# Editing a Minibinder Against a DUF3127 Protein

A tryptophan, offering both a broad ring and a hydrogen-bond donor, lay among the strands of the target site on a DUF3127 domain-containing protein from Prevotellaceae. Facing it was a helical minibinder of 63 residues.

Target sequence: MEKRFFKVKALMEVKSGKSQNGNDWKTREVVLEADEKVMYPDVIVASLFGDAVDKFEFKENTTLWADFAFRAHEYQGRWFNDVRISNFGEDNRSF

Starting binder: SRYYSEEERPTYLGMAESALEEGLTNEEFRDYFPSSHAAYAEAFDSNEAMRRFLREFVRELRQ

In silico complex, binder last:
Amino acid sequence: MEKRFFKVKALMEVKSGKSQNGNDWKTREVVLEADEKVMYPDVIVASLFGDAVDKFEFKENTTLWADFAFRAHEYQGRWFNDVRISNFGEDNRSF
Amino acid sequence: SRYYSEEERPTYLGMAESALEEGLTNEEFRDYFPSSHAAYAEAFDSNEAMRRFLREFVRELRQ
Repeated sequence: MEKRFFKVKALMEVKSGKSQNGNDWKTREVVLEADEKVMYPDVIVASLFGDAVDKFEFKENTTLWADFAFRAHEYQGRWFNDVRISNFGEDNRSF
Repeated sequence: SRYYSEEERPTYLGMAESALEEGLTNEEFRDYFPSSHAAYAEAFDSNEAMRRFLREFVRELRQ
């Protein structure tokens, strides 16, 4: 399977908490830039949830492969994108 | 909810429940939620509208 590779452009703050119902939650937004030799590479803001936050150990300016789940939802006639990182791994192209 | 995967649903549910419990204000909403949902603050004309959205959001997430 072909992978798409990205550079970590930014790591947003980890947010976490615990609801009254005992639902522990954790999330982090990450900005990924496609690692491609083009004038305007794609840039994606995508979210990690739960254990994926802890497993995502890539630092800014490092590369990885990633897959995404694309969702959208409507509120009062406006549509909003919701991009989640569905899978990811080390960039082994240089080995 | 068919709108949210099993991977993200517990997080959004927890966030929405916490926001209602702690009395999140409309001004705080934008900085609290991921960018996918932060923009909803532009549609709220009051804290009551924002809280109504959150209650409906919780109901959807529990389905």

Binder helix 1 ran across target Trp25, Thr27 and Phe49. The loop after helix 2 met target Glu29 and Asp82, while helix 3 covered target Tyr75 and Phe80. Below, target residues are always identified as such, and all others belong to the binder.

Each candidate was made from the best design so far, called the current lead. Every structure and every change in binding was a computed estimate, not a measurement.

## 1. Ser5Leu + Leu13Pro

With Ser5Leu + Leu13Pro, binding was expected to fall sharply relative to the starting design. Loop residue Ser5 had only grazed target Arg84, as Leu13 had target Asn23, and the candidate could not be placed reliably. Proline may have disrupted helix 1, although its effect was not isolated.

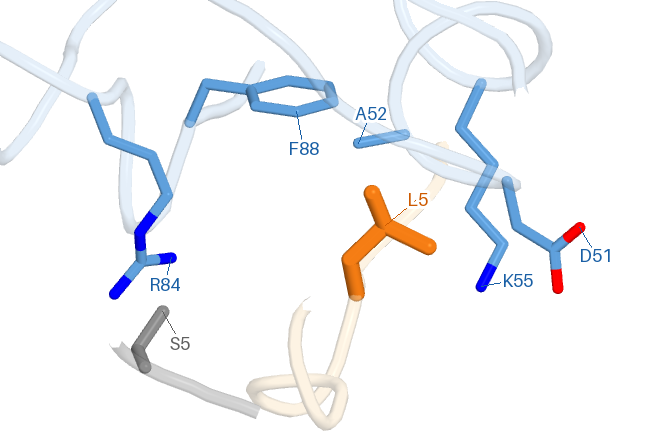
Ser5Leu, overlaid on the earlier pose near target Asp51 and Arg84, with the old side chain gray, the new one orange and target residues blue. The close-ups each come from a single predicted structure, whose polar contacts are dashed; the discussion ignores those that don't recur across predictions.

## 2. Glu8Tyr + Thr11Ile

Following Glu8Tyr + Thr11Ile, the complex was predicted to be less stable. In helix 1, Glu8 had rested against target Phe49 and Arg84, while Thr11 met target Trp25, Thr27 and Phe49 and hydrogen-bonded to the target Lys26 backbone. No dependable arrangement emerged, so crowding by the larger replacements remained a conjecture.

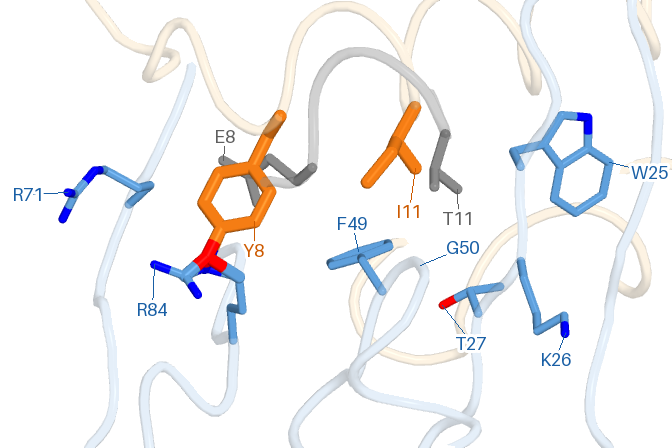
Glu8Tyr + Thr11Ile beside target Trp25, Thr27, Phe49 and Arg84.

## 3. Ser18Asn

The binder was altered by Ser18Asn, and its predicted grip tightened greatly. Serine in helix 1 had hydrogen-bonded to target Trp25. Asparagine kept that bond, lay against the ring and also bonded to the target Lys18 backbone, suggesting that the longer amide bridged the gap better. Glu17 and Glu21 gained hydrogen bonds to target Gln20, though others along the helix disappeared. This candidate became the current lead.

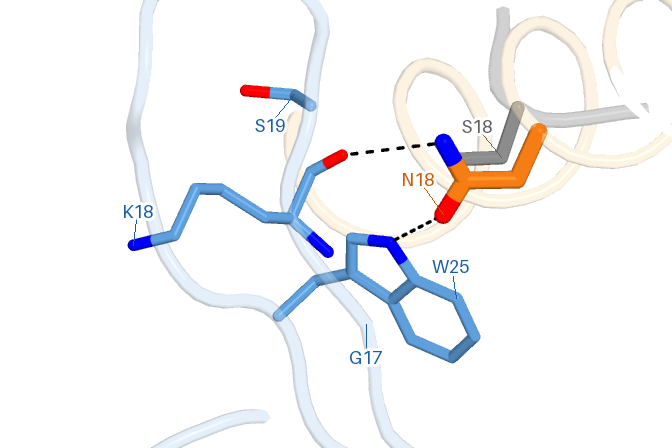
Ser18Asn beside target Lys18 and Trp25.

## 4. Glu7Ile + Ala43Asp

Once Glu7Ile + Ala43Asp was introduced, binding was expected to increase. Loop position 7 touched target Arg84 both before and after. In helix 3, position 43 exchanged contact with target Tyr75 for a salt bridge to target Arg78. That charge pairing plausibly helped, but neither edit was tested alone. Both were carried forward.

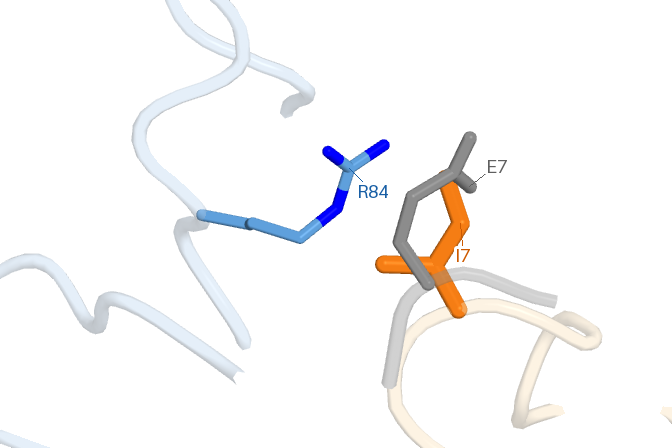
Glu7Ile beside target Arg84.

## 5. Ser36Asn

Following Ser36Asn, the modelled complex was much less stable. The loop serine had hydrogen-bonded to target Asp82, whereas asparagine merely leaned against target Asn81 and Asp82. The Asp31 backbone also lost its bond to target Lys15, and new bonds from Tyr4 apparently did not compensate.

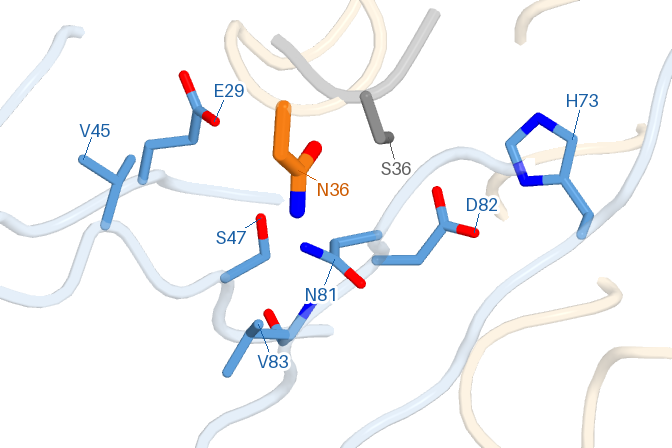
Ser36Asn near target Glu29, Asn81 and Asp82.

## 6. Ser36Glu

The edit Ser36Glu loosened the binder's predicted grip. The hydrogen bond to target Asp82 vanished, and the new carboxylate sat close to target Glu29. Repulsion within this acidic patch was a likely contributor.

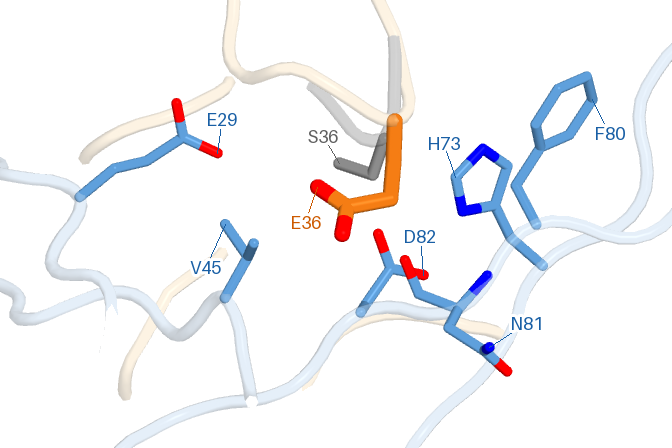
Ser36Glu near target Glu29 and Asp82.

## 7. Tyr3Lys + Ser36Asn

With Tyr3Lys + Ser36Asn, binding was expected to decrease relative to the current lead. Lysine at loop position 3 kept contact with target His73, gave up target Trp79 and bonded to the target Glu74 backbone. Asn36 preserved the hydrogen bond to target Asp82 this time, so the contacts did not clearly explain the decline.

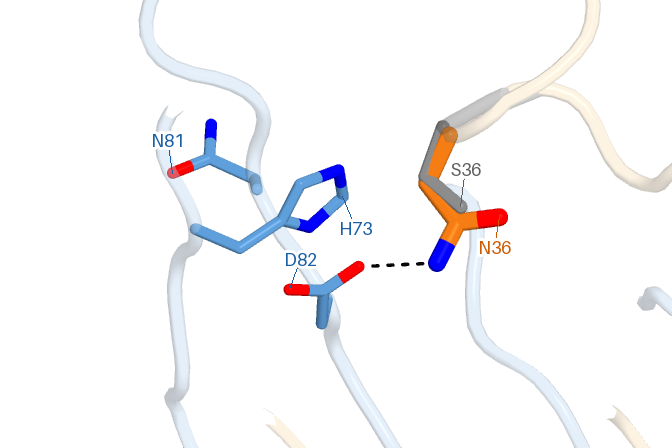
Ser36Asn beside target His73, Asn81 and Asp82.

## 8. Ile7Leu + Glu17Arg

After Ile7Leu + Glu17Arg, the complex was computed to be far less stable. Leucine still touched target Arg84, but arginine found no lasting partner where Glu17 had bonded to the target Gln20 backbone. Asn18 also lost its hold on target Lys18 and Trp25, suggesting that the pair had unsettled this end of helix 1.

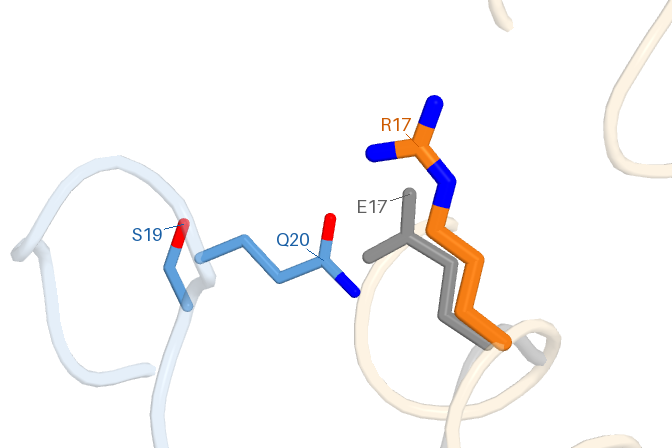
Glu17Arg near target Ser19 and Gln20.

## 9. Tyr4Phe + Ser36Arg

The binder received Tyr4Phe + Ser36Arg, and its modelled grip loosened markedly. Loop residue Tyr4 had only brushed target His73, whereas phenylalanine settled against target His73 and Asp82. Arg36 replaced serine's hydrogen bond with a salt bridge to target Asp82. These apparent gains may have been outweighed by hydrogen bonds lost from Asp31 to target Lys15 and from Tyr40 to target His73.

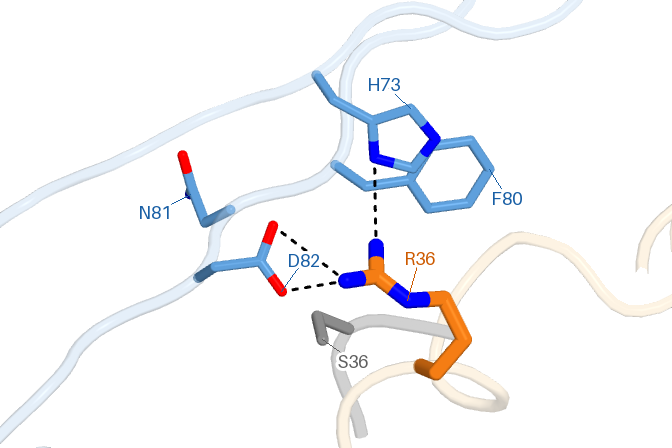
Ser36Arg near target His73 and Asp82.

## 10. Asp31His

With Asp31His, binding was expected to stay about level. This helix 2 position bonded to target Lys15 through its backbone in both designs, which probably explained the tolerance for a different side chain. The edit was not retained.

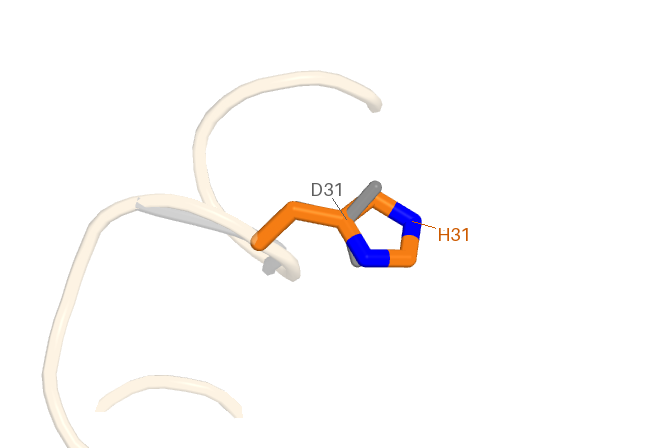
Asp31His, with no target residue near enough to be drawn.

## 11. Ala39Arg

Following Ala39Arg, the predicted complex was much less stable. Alanine in helix 3 had scarcely reached target Phe80, while arginine lay against it. Glu8 gained a salt bridge to target Arg71, but Asp31 lost its bond to target Lys15. The added bulk may have shifted how the binder sat.

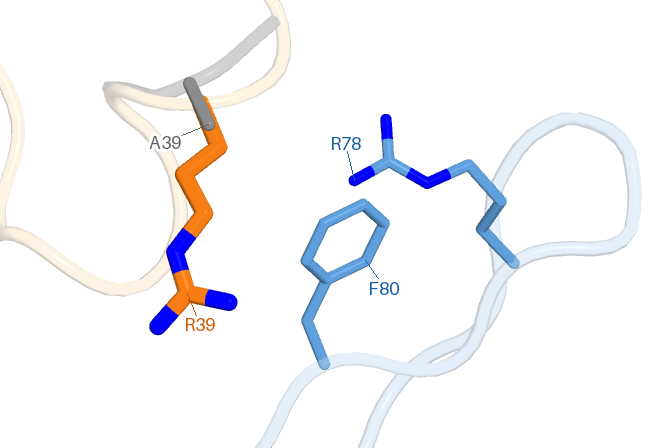
Ala39Arg beside target Arg78 and Phe80.

## 12. Glu8Arg + Glu17Met

The binder was altered by Glu8Arg + Glu17Met, and its predicted grip weakened greatly. Glu8 had formed a salt bridge with target Arg84, and Glu17 had bonded to the target Gln20 backbone. The candidate's placement was uncertain, but charge reversal and the loss of a polar side chain could each have contributed.

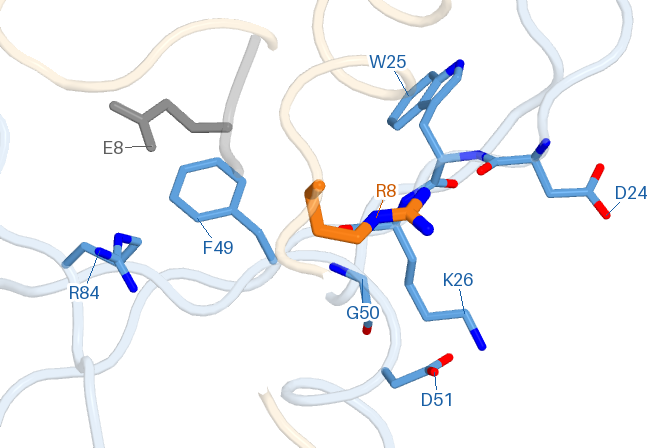
Glu8Arg, overlaid on the earlier pose near target Phe49 and Arg84.

## 13. Pro34Leu + Ser36Asn

Once Pro34Leu + Ser36Asn was introduced, binding was expected to increase. Proline had made only glancing contact with target Glu29 and Ser47, whereas leucine nestled among target Lys15, Thr27, Glu29 and Phe49. Asn36 kept the hydrogen bond to target Asp82.

Because Ser36Asn alone had fared much worse on the same lead, the comparison pointed to leucine, whose branched side chain probably filled space that proline left open. Both loop edits entered the current lead.

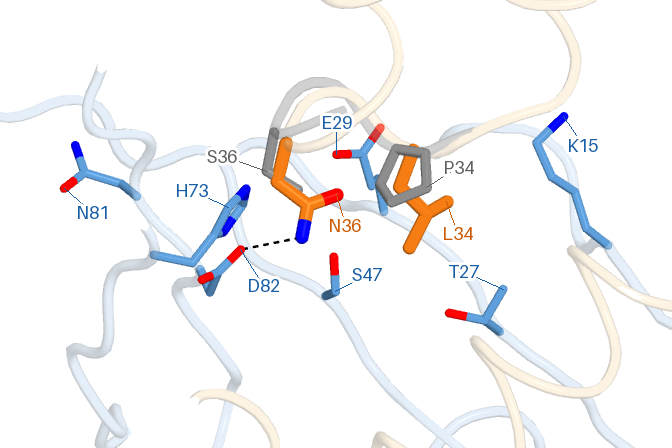
Pro34Leu + Ser36Asn near target Lys15, Thr27, Glu29 and Asp82.

## 14. Tyr12Glu + Tyr40Arg

Following Tyr12Glu + Tyr40Arg, the complex was predicted to be far less stable. Tyr12 in helix 1 had touched target Phe49, while Tyr40 in helix 3 had met target Tyr75 and Phe80 and hydrogen-bonded to target His73. No trustworthy pose resulted, perhaps because charged chains were poor substitutes for rings against these aromatic surfaces.

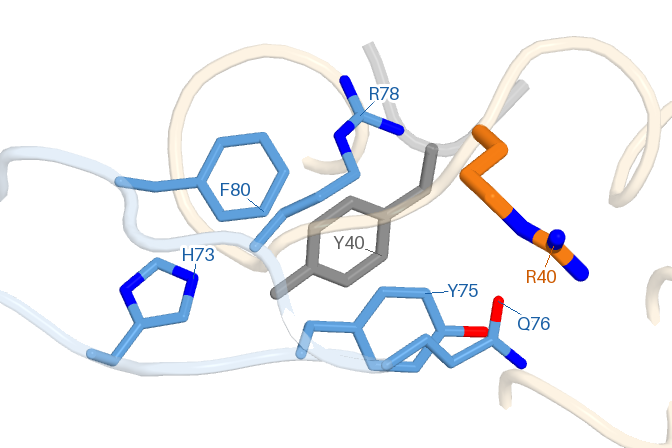
Tyr40Arg, overlaid on the earlier pose near target His73, Tyr75 and Phe80.

## 15. Tyr40Leu

The single edit Tyr40Leu greatly loosened the computed grip. Leucine touched target His73 without hydrogen-bonding to it and no longer reached target Tyr75 or Phe80. Leu34 also lost some packing. Hydrophobicity alone therefore seemed insufficient where tyrosine had supplied both a ring and a hydroxyl.

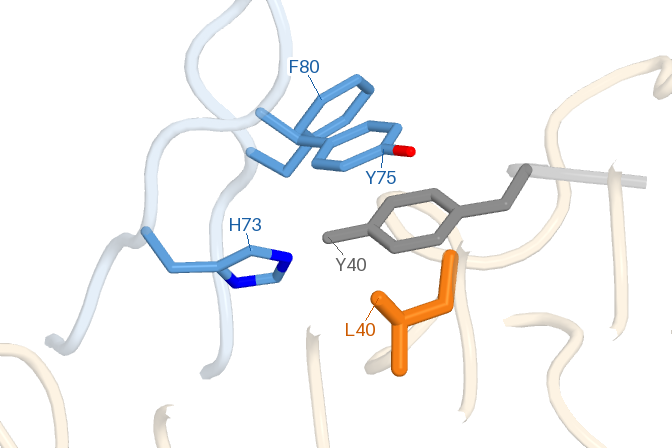
Tyr40Leu beside target His73, Tyr75 and Phe80.

## 16. Glu8Ser + Asp43Pro

With Glu8Ser + Asp43Pro, binding was expected to drop steeply. The edits removed the acidic partners of target Arg84 and Arg78, respectively, and proline may also have distorted helix 3. The new contacts could not be assigned reliably, and the effects of the edits could not be separated.

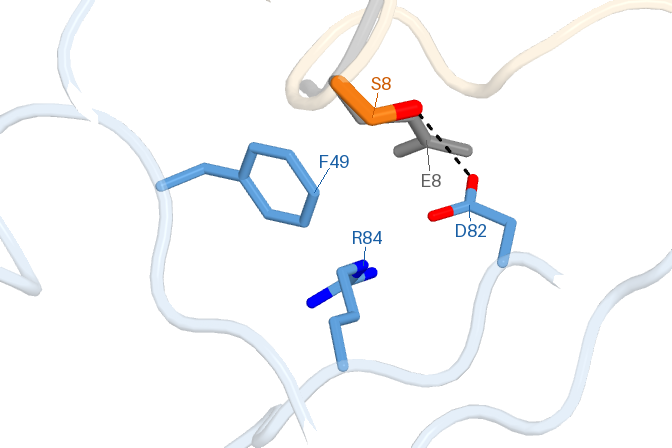
Glu8Ser near target Phe49, Asp82 and Arg84.

## 17. Thr11Ser + Phe53Met

After Thr11Ser + Phe53Met, the modelled complex was much less stable. Serine bonded to the target Lys26 backbone but lost threonine's contact with target Thr27. Methionine in helix 4 still touched target Tyr75, while Asn18 parted from target Trp25. Losing either the threonine methyl or the phenylalanine ring could have impaired the fit.

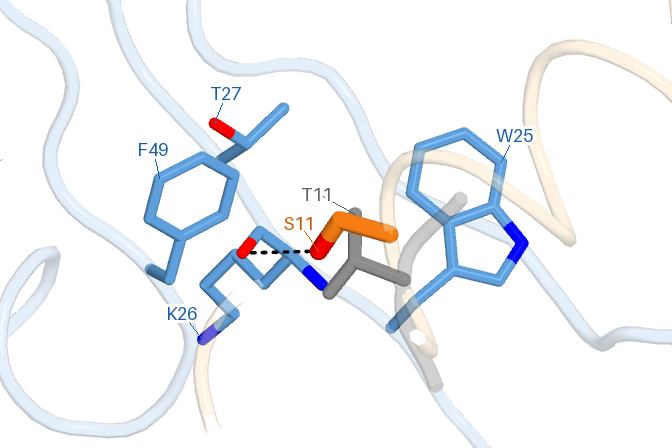
Thr11Ser among target Trp25, Lys26, Thr27 and Phe49.

## 18. Tyr3Glu + Asn36Leu

The binder was altered by Tyr3Glu + Asn36Leu, and its predicted grip slackened severely. Tyr3 had lain against target His73 and Glu74, and Asn36 had bonded to target Asp82. No reliable placement was found. Glutamate may have been repelled by target Glu74, and leucine's side chain could not supply the hydrogen bond.

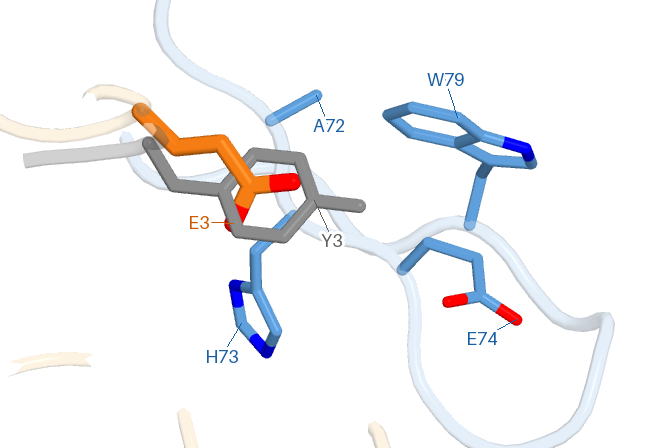
Tyr3Glu near target His73, Glu74 and Trp79.

## The resulting design

The best design overall was candidate 13, which carried Glu7Ile + Ser18Asn + Pro34Leu + Ser36Asn + Ala43Asp. Its interface was modelled with confidence, and it was predicted to bind far better than the starting design.

Final binder: SRYYSEIERPTYLGMAENALEEGLTNEEFRDYFLSNHAAYAEDFDSNEAMRRFLREFVRELRQ

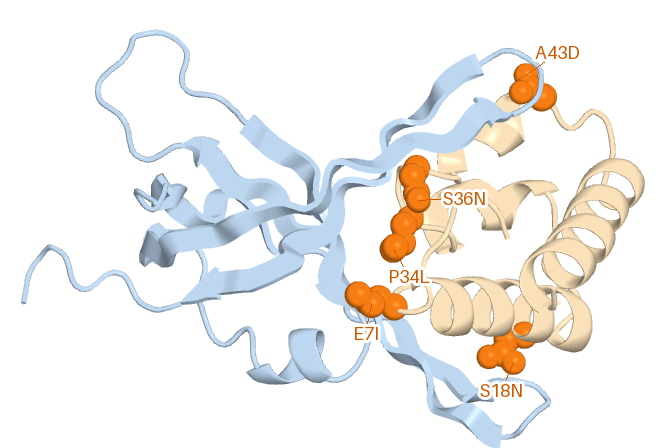
The whole final complex, with the target pale blue, the binder pale orange and side chains that differ from the start as orange spheres.

## What this target wanted from a binder

Around target Trp25 and Phe49, the predictions favored an amide at position 18 that reached both the tryptophan and the nearby backbone, together with a branched hydrophobic leucine at 34. At target His73, Tyr75 and Phe80, they favored the ring and hydroxyl of Tyr40. Evidence from paired edits, and thus less certain, supported keeping Thr11, Tyr12 and Glu17, with acids at 8 and 43 facing target Arg84 and Arg78.

Position 36 was best served by a small, neutral hydrogen-bonding partner for target Asp82, although asparagine was retained only alongside Leu34. The predictions argued against glutamate at 36, arginine at 39 and leucine at 40, and more tentatively against arginine at 36 and prolines within helices. They also disfavored several edits that added a local contact while costing established ones, such as the backbone bond from position 31 to target Lys15.